Side-chain replacements in a minibinder for thioredoxin-dependent peroxiredoxin

Target, thioredoxin-dependent peroxiredoxin: MLKVGSELPDIETIDHNGNKINLRDFIGKPTVIYFYPMDDTPGCTKEACSFRDNIDKFKGVNIVGVSTQGVESHQKFIKKYNLNFTLIADKDKKVCKKFGVLKPSGFAKRTTFIFDEKGILRFVFPEVNPEGHAEEVLDKLKELKLLKS

Starting binder: SEEIEKIIELLRAARDFLIEAGIDGDLSEAEAIRYLERLKIMQQILEKYLKENYDKLSEEIIEDMREQLEIMEFYMNNLEEYLEEVNQ

Predicted starting complex, target first:
């Protein structure tokens, strides 16, 4: 698993619109990268909706979700639940492998990483309970002095 | 071991099927019946392997199997509700 103090990986990937991006494009703002097993399942939906409902409290912070499904799945998930943040389509599993969150099945572990504005990993939630997770992340961002209120 | 490798291959196959079943939102009645039948079979197989190999499996594999069983149950319930509505 990626360790505290590590830099944001230099990985090209694809966002939910099919656009080519690099994870280091998020440098400049604190960035929350959360991994989840699968679009449109109860835990994953609860977690995504929690971030959606609290998005205005993450002002100045990037929120990024990652699963091993493709752009088409993410588009359906976003449309169904009116999600309002970036999802990464990690079909080739490169992002999950680099973060050390790929399960034997090929699903991602439910894990959340907090990077500061310089792209340095400050905290890891290694085993996330979807219930109340966005609030949990907000509290950690405040503790780390990464959240502007 | 050979048993653990078989279980990992089963987990990968089950994941691929769950992704296929979850993406296809415009299912015909016939497709829904086929997915439901396959889900029941896969659930039974995963439950059997989990029970028989519990002491040999890593916590990581056990958690992965349990998560897949949970997703299978969710899809099976949705398909059963759909099929009840279509047959009314």
């Amino acid at each position: 698993m990626l360790k505290v103090g590590s830099e944001l990986p230099d990985i090209e990937t694809i966002d939910h619109n099919g656009n080519k991006i690099n994870l280091r494009d998020f440098i400049g703002k604190p960035t929350v990268i959360y991994f989840y097993p699968m679009d449109d399942t109860p835990g994953c939906t609860k977690e995504a909706c929690s971030f959606r409902d609290n998005i205005d409290k993450f002002k100045g912070v990037n929120i990024v979700g990652v699963s091993t499904q493709g752009v088409e799945s993410h588009q359906k998930f976003i449309k169904k639940y009116n999600l309002n943040f970036t999802l990464i389509a990690d079909k080739d599993k490169k992002v999950c492998k680099k973060f050390g969150v790929l399960k034997p099945s090929g699903f991602a572990k439910r894990t959340t990483f907090i990077f500061d504005e310089k792209g340095i990993l400050r905290f890891v939630f290694p085993e996330v309970n979807p219930e109340g997770h966005a609030e949990e992340v907000l509290d950690k961002l405040k503790e780390l002095k990464l959240l502007k209120s | 071991s050979e048993e653990i490798e078989k279980i990992i291959e089963l987990l990968r196959a089950a994941r691929d099927f769950l992704i296929e079943a979850g993406i296809d939102g415009d299912l015909s009645e016939a497709e829904a019946i086929r997915y439901l039948e396959r889900l029941k079979i896969m659930q039974q197989i995963l439950e059997k392997y989990l029970k028989e190999n519990y002491d040999k499996l890593s916590e990581e594999i056990i958690e992965d199997m349990r998560e897949q069983l949970e997703i299978m149950e969710f899809y099976m319930n949705n398909l059963e509700e759909y099929l009840e509505e279509v047959n009314q």

All structures and binding effects described here were computed, and none has been tested by experiment.

1. The first mutant, E60K/E67K, reversed two charges on the binder's helix 3. E60 had rested against the target's P104 and formed a salt bridge with K109, while E67 lay against target P37 and paired with K103. The change was computed to be strongly unfavorable, and the mutant could not be placed reliably on the target. Lysines facing lysines probably turned attraction into repulsion, though the two replacements could not be judged separately.

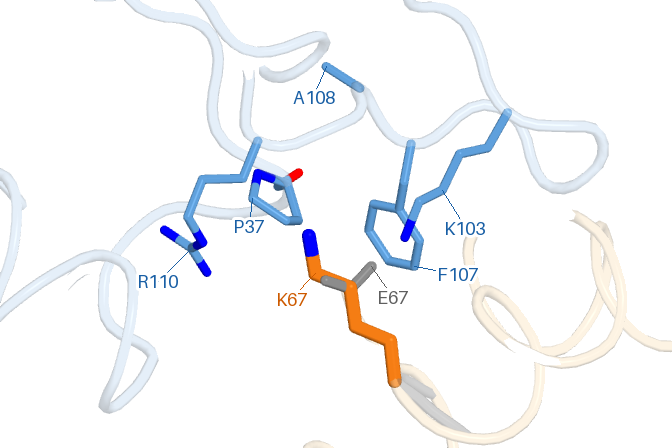
E67K laid onto the parent's pose near target P37, K103 and R110, with the old side chain gray, the new one orange and target residues blue. Each close-up shows one of several predicted models, with close polar atoms joined by dashes; some don't hold up in repeat predictions, and the text doesn't count them.

2. R12K replaced a helix 1 arginine that touched the target's S105 and hydrogen-bonded to the backbone of P104. The effect on binding was computed to be favorable, and this mutant became the parent. K12 stayed against S105 without the hydrogen bond. That bond was evidently dispensable, but the contacts did not explain the gain.

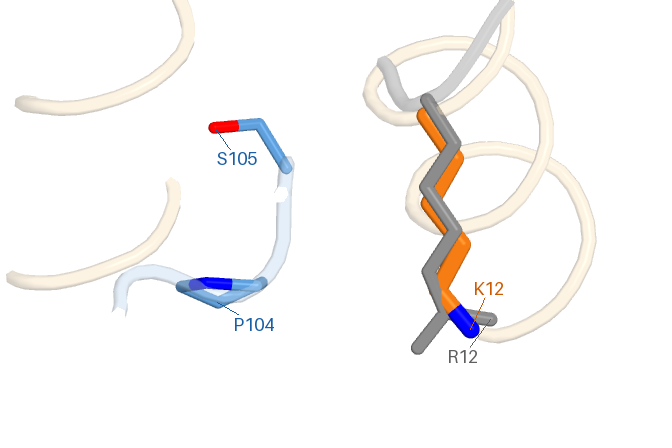
R12K beside target P104 and S105.

3. In G25D/I71F, the loop glycine had only grazed the target's K76, and I71 on helix 3 had sat against target M38, T41 and F107. The pair was computed to be favorable and was carried forward. D25 now lay along K76 and formed a salt bridge with it, while F71 kept the isoleucine's partners and also reached P37. Either the new charge pair or fuller coverage of this largely nonpolar patch could have accounted for the gain.

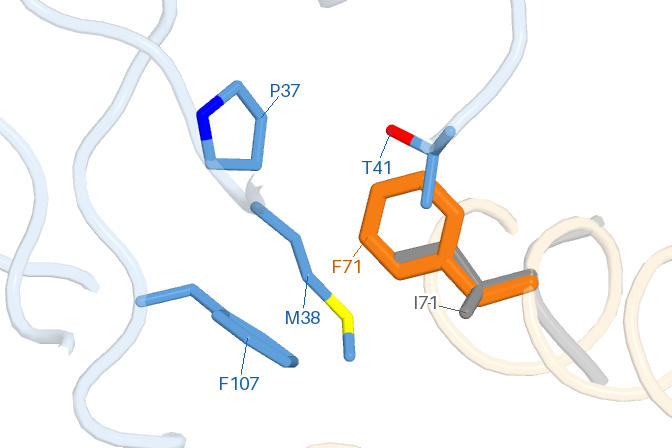
I71F among target P37, M38, T41 and F107.

4. E67Y/F74Y put tyrosines in place of the glutamate paired with the target's K103 and a helix 3 phenylalanine lying over target T41 and P42. This was computed to be highly unfavorable, with no dependable model of the complex. Tyrosine cannot supply the salt bridge, so suspicion fell on position 67 again, although the added hydroxyl at 74 could not be excluded.

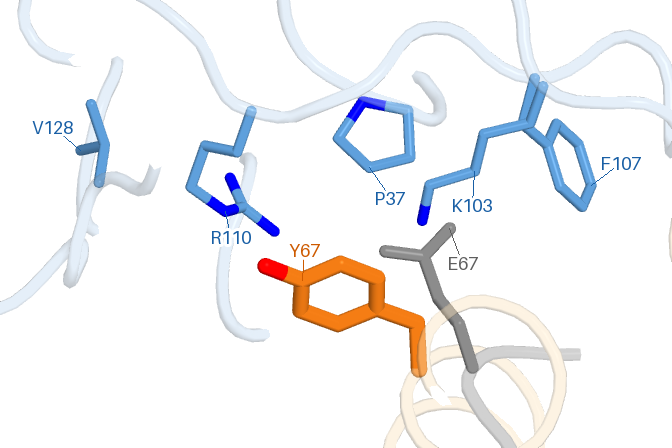
E67Y with target P37, K103, F107, R110 and V128.

5. R15A/I23A trimmed two side chains on helix 1. R15 had hydrogen-bonded to the target's T68 side chain and to the backbones of T68 and G106, and lay against G106 and F107. I23 had a backbone hydrogen bond to target K76. The calculation found the mutant strongly unfavorable. A15 touched S105 and F107, the binder's I19 picked up F107, and A23 kept the backbone bond. The arginine's hydrogen bonds were the most visible loss, but either replacement might have contributed.

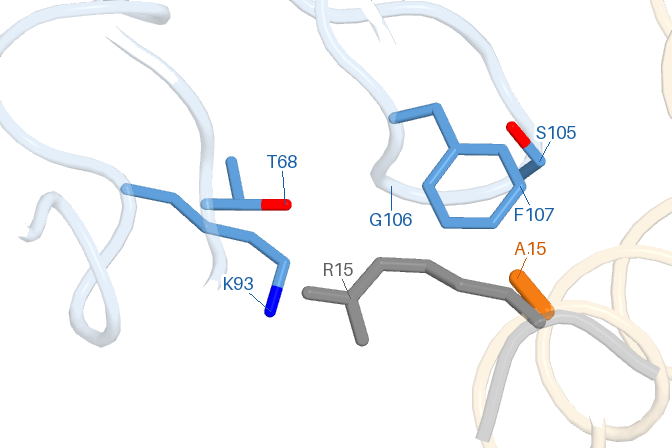
R15A near target T68, K93, S105, G106 and F107.

6. E67K/F71L changed the partner of the target's K103 together with the ring covering target P37, M38, T41 and F107. Here the computed effect was very unfavorable, and no reliable binding mode emerged. Every mutant lacking E67 had now behaved this way, which suggested a need for its negative charge, though each had carried a second replacement.

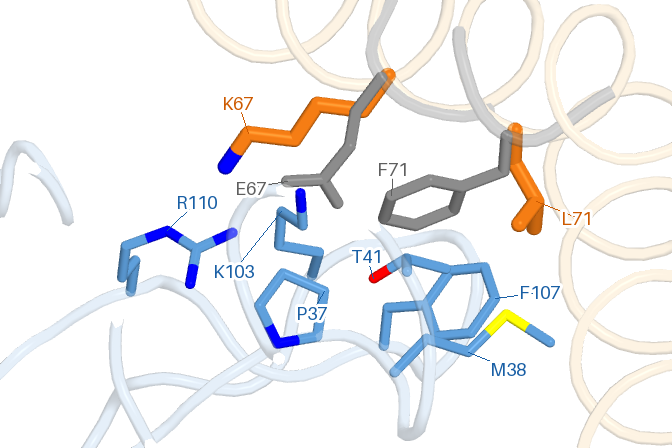
F71L and E67K laid onto the parent's pose, with target P37, M38, T41, K103, F107 and R110.

7. I23A was made alone, at a residue whose only steady contact in the parent was its backbone hydrogen bond to the target's K76. It was computed to be strongly unfavorable. The bond survived, so the contacts did not explain the result. Isoleucine may have helped shape the end of helix 1 near target E72 and S73. This also meant that the penalty in mutant 5 could not be assigned simply to R15A.

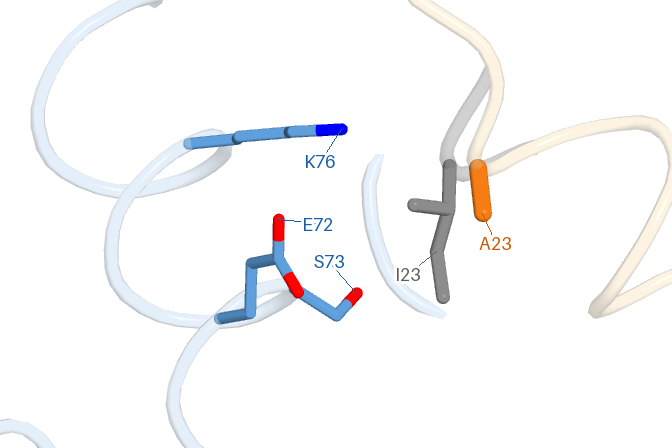
I23A beside target E72, S73 and K76.

8. L18T/Q68F altered two binder residues that met the target's F107, one from helix 1 and the other from helix 3. L18 also touched target M38. Together they were computed to be very unfavorable. T18 only brushed M38, while F68 remained against F107. The binder's Y75 gained a hydrogen bond to the backbone of target D39, but I8, K12 and E67 lost their packing against target P104, S105 and P37, respectively. A shorter, more polar side chain at 18, a bulky ring at 68, or both may have unsettled the fit.

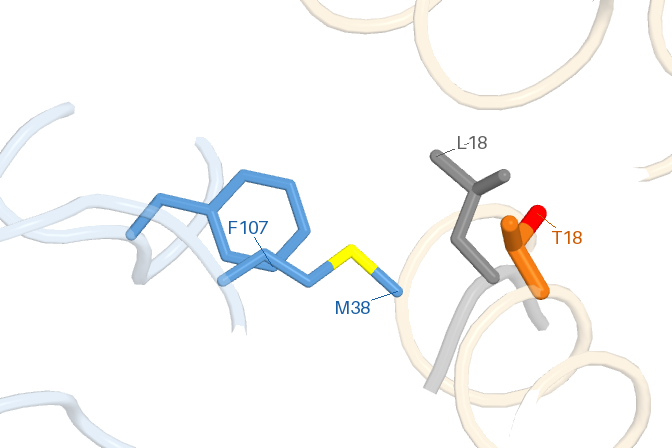
L18T with target M38 and F107.

9. L18F/I23F introduced rings at the leucine touching the target's M38 and F107 and at the isoleucine whose backbone bonded to target K76. The computed outcome was sharply unfavorable. F18 still reached both partners, but F23 made no persistent contact, and the backbone bond was gone. With alanine also disfavored at 23, that position seemed to need a particular size and shape, though the ring at 18 might have shared the blame.

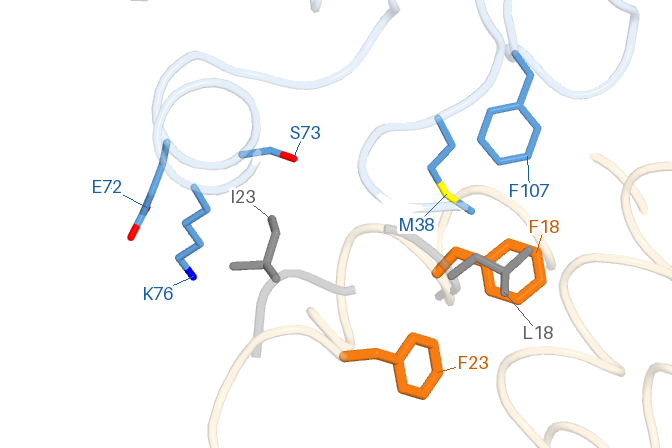
L18F and I23F with target M38, E72, S73, K76 and F107.

10. L18I moved the branch point of the side chain lying against the target's M38 and F107 without changing its size. It was computed to be strongly unfavorable, leaving the binder's placement uncertain. Nonpolar character alone was apparently not enough. Branching next to the backbone may have shortened the reach toward F107 or suited the helix less well.

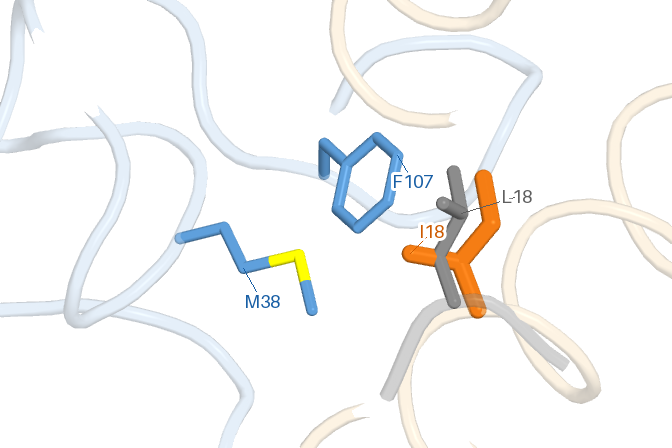
L18I beside target M38 and F107.

11. Y49K/Q68V combined a replacement on helix 2, where Y49 had no regular contact with the target, with one at the glutamine lying against target F107. The combination was computed to be favorable and became the new parent. K49 stayed clear of the target, and V68 retained the F107 contact. A compact nonpolar group plausibly suited that ring better than an amide, but an indirect contribution from K49 could not be ruled out.

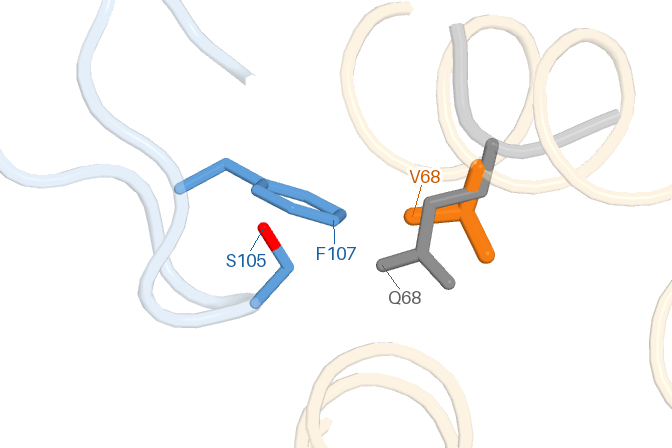
Q68V next to target S105 and F107.

12. R15A/E81R removed the arginine bonded to the target's T68 and G106 and reversed a helix 3 charge away from the interface. The mutant was computed to be unfavorable. A15 touched S105 and F107 without hydrogen bonding, and R81 did not engage the target. The binder's I19 gained a contact with F107, while I8 lost target P104. Losing the arginine's polar anchoring was the likelier cause.

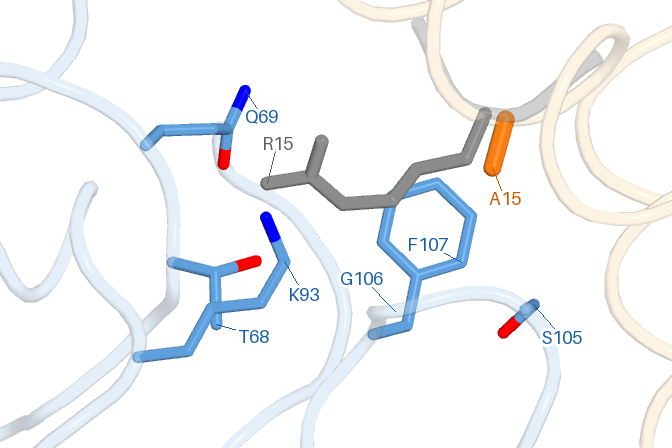
R15A among target T68, Q69, K93, S105, G106 and F107.

13. R15A/F74Y paired the same truncation with a hydroxyl on the ring over the target's T41 and P42. This too came out as unfavorable in the calculation. Y74 kept both partners, and the changes around A15 repeated those of mutant 12, again implicating the missing arginine. Since Y74 was compatible with a defined complex here, E67Y became the more probable culprit in mutant 4.

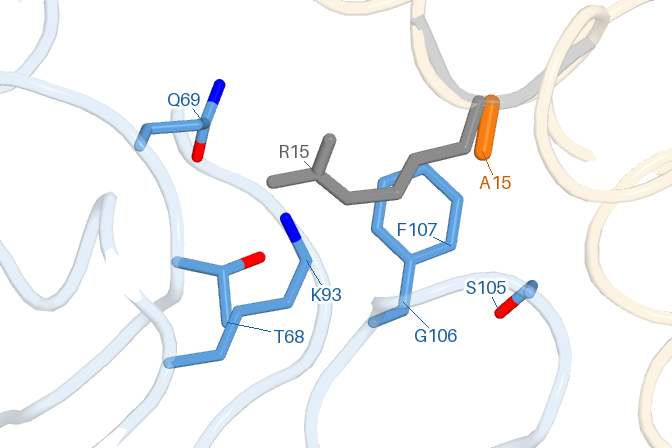
R15A with the surrounding target residues T68, Q69, K93, S105, G106 and F107.

14. G22Q/Y82H changed residues on helices 1 and 3, neither of which had made a lasting contact with the target. The computed effect was neutral, and the parent was retained. Q22 reached the target's M38 and hydrogen-bonded to Q69 and the backbone of D39, while H82 remained uninvolved. However, the binder's L18 lost M38, and D25 no longer lay along target K76. The new contacts may simply have been traded for existing ones.

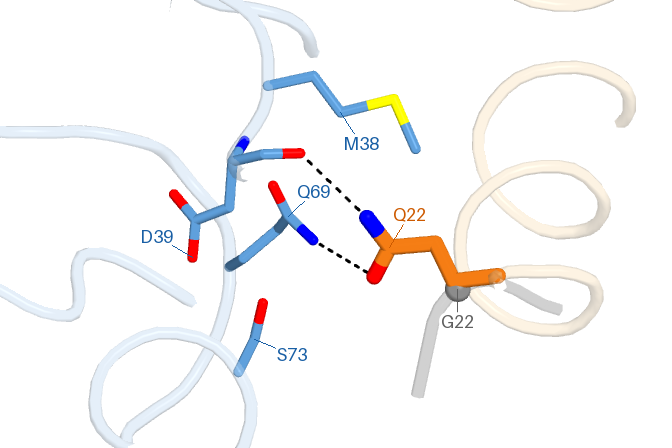
G22Q near target M38, D39, Q69 and S73.

15. I19M/M72L exchanged nonpolar residues at binder position 19, which touched the target's Q69, and at 72 on helix 3, which had no stable target contact. Predicted binding was essentially unchanged, so neither was kept. M19 still met Q69, L72 stayed out of the interface, and the binder's R15 lost its contact with target S105. Both positions appeared to tolerate these conservative replacements.

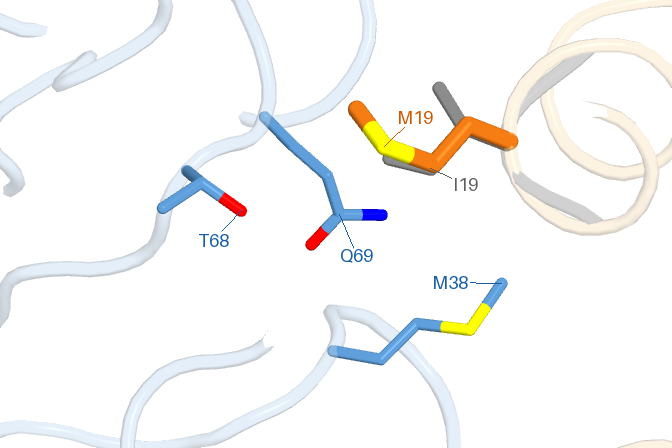
I19M with target M38, T68 and Q69.

16. L11E/D64E changed two binder residues around the target's S105. L11 rested against it from helix 1, while D64 on helix 3 hydrogen-bonded to both its side chain and its backbone and also touched target K103. The pair was computed to be highly unfavorable, and the model gave no trustworthy complex. A charge at 11 may have been costly to bury, or the longer acid at 64 may have overshot the serine.

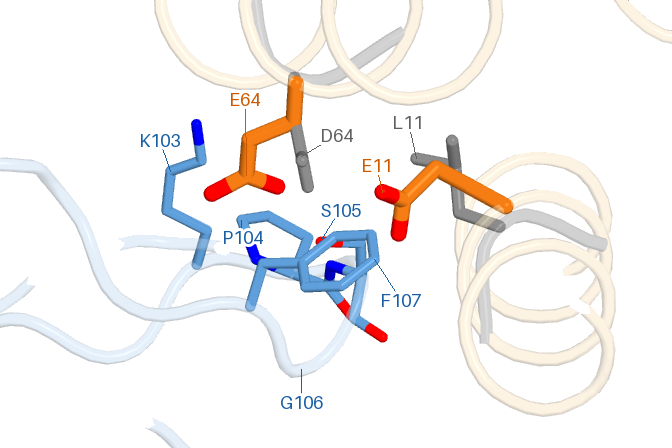
D64E and L11E laid onto the parent's pose along target K103, P104, S105, G106 and F107.

17. L18I/E60D reshaped the leucine against the target's M38 and F107 and shortened the glutamate against target P104. The result was computed to be unfavorable. I18 held M38 but lost F107, and D60 no longer reached the target, so reduced reach at either site could have been responsible. The penalty was milder than for L18I alone, but the parent had changed in between, and E60D could not be credited with the difference.

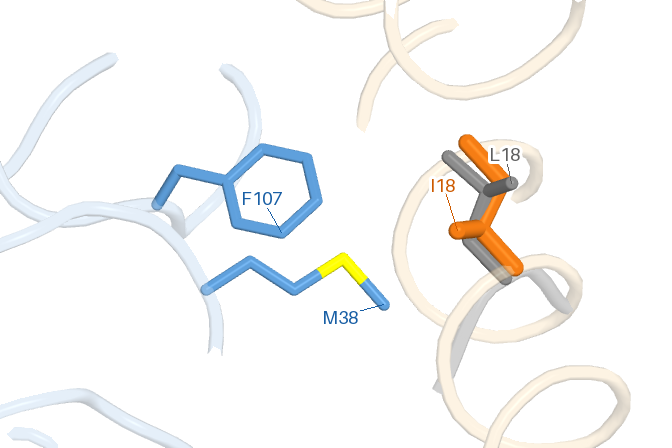
L18I facing target M38 and F107.

18. R15A by itself removed the side chain that bonded to the target's T68 and G106 and lay along S105, G106 and F107. It was computed to be strongly unfavorable. Once more A15 touched only S105 and F107, and the binder's I19 gained F107 as I8 lost target P104. The arginine's reach and hydrogen bonds evidently outweighed any repulsion from nearby target K93. The contacts did not explain why mutants 12 and 13 had suffered less.

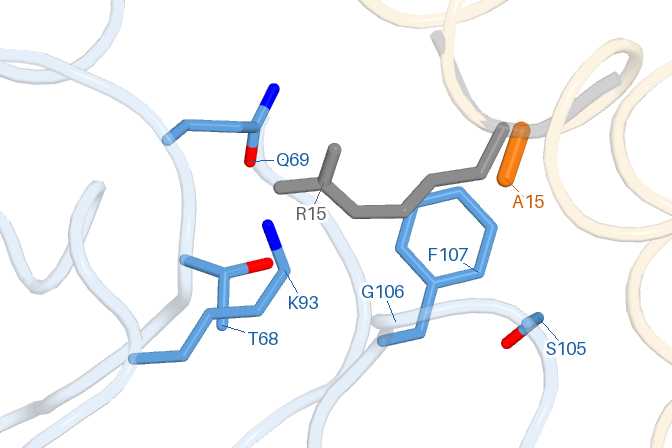
R15A on its own, with target T68, Q69, K93, S105, G106 and F107.

19. L18S/F71L reduced two side chains that shared the target's M38 and F107, with F71 also covering P37 and T41. A large unfavorable effect was computed. S18 lost hold of the target, and L71 kept only M38 and F107. The binder's I19 shifted from target Q69 to M38, R15 lost its bond to the T68 backbone, and D25 no longer rested along K76. Thinning the nonpolar center probably disturbed the surrounding contacts as well.

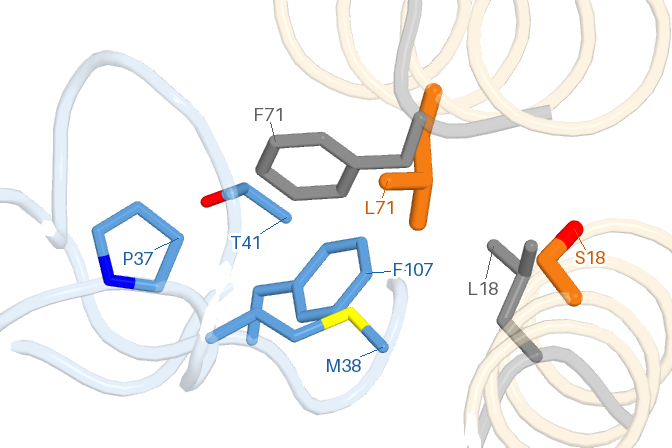
F71L and L18S with target P37, M38, T41 and F107.

The best design was mutant 11, which carried R12K/G25D/Y49K/Q68V/I71F. Its interface was modeled with confidence, and its predicted binding was far more favorable than that of the starting binder.

Final binder: SEEIEKIIELLKAARDFLIEAGIDDDLSEAEAIRYLERLKIMQQILEKKLKENYDKLSEEIIEDMREVLEFMEFYMNNLEEYLEEVNQ

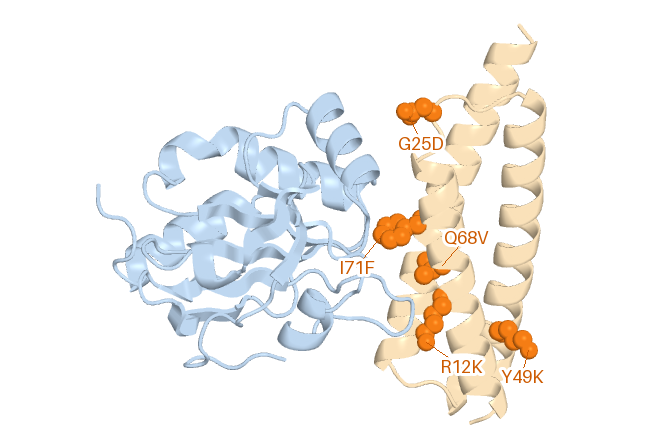
The final complex, with the target pale blue, the binder pale orange and the side chains that differ from the start shown as orange spheres.

The predictions favored a closely fitted nonpolar center over the target's P37, M38, T41 and F107. The preferred binder had leucine at 18, phenylalanine at 71 and a small nonpolar valine at 68, although the last two each arrived with another replacement. F74 and Y75 extended this cover over target T41, P42 and M38. Every mutant that altered L18 or put leucine at 71 fared worse.

Around that center, the predictions favored arginine at binder position 15 to hydrogen-bond with target T68 and G106, and isoleucine at 23 near target E72 and K76. Single replacements supported both. Paired replacements pointed to acidic residues at 67 and 25 opposite target K103 and K76, and to keeping L11 and the short acid D64 around target S105. Lysine was preferred to arginine at 12, while 19 appeared to accept methionine and the extra contacts from glutamine at 22 brought no evident gain. The changes to avoid, on these predictions, were positive charges facing the target's K103 and K109, truncation of R15 or I23, and even modest reshaping of L18.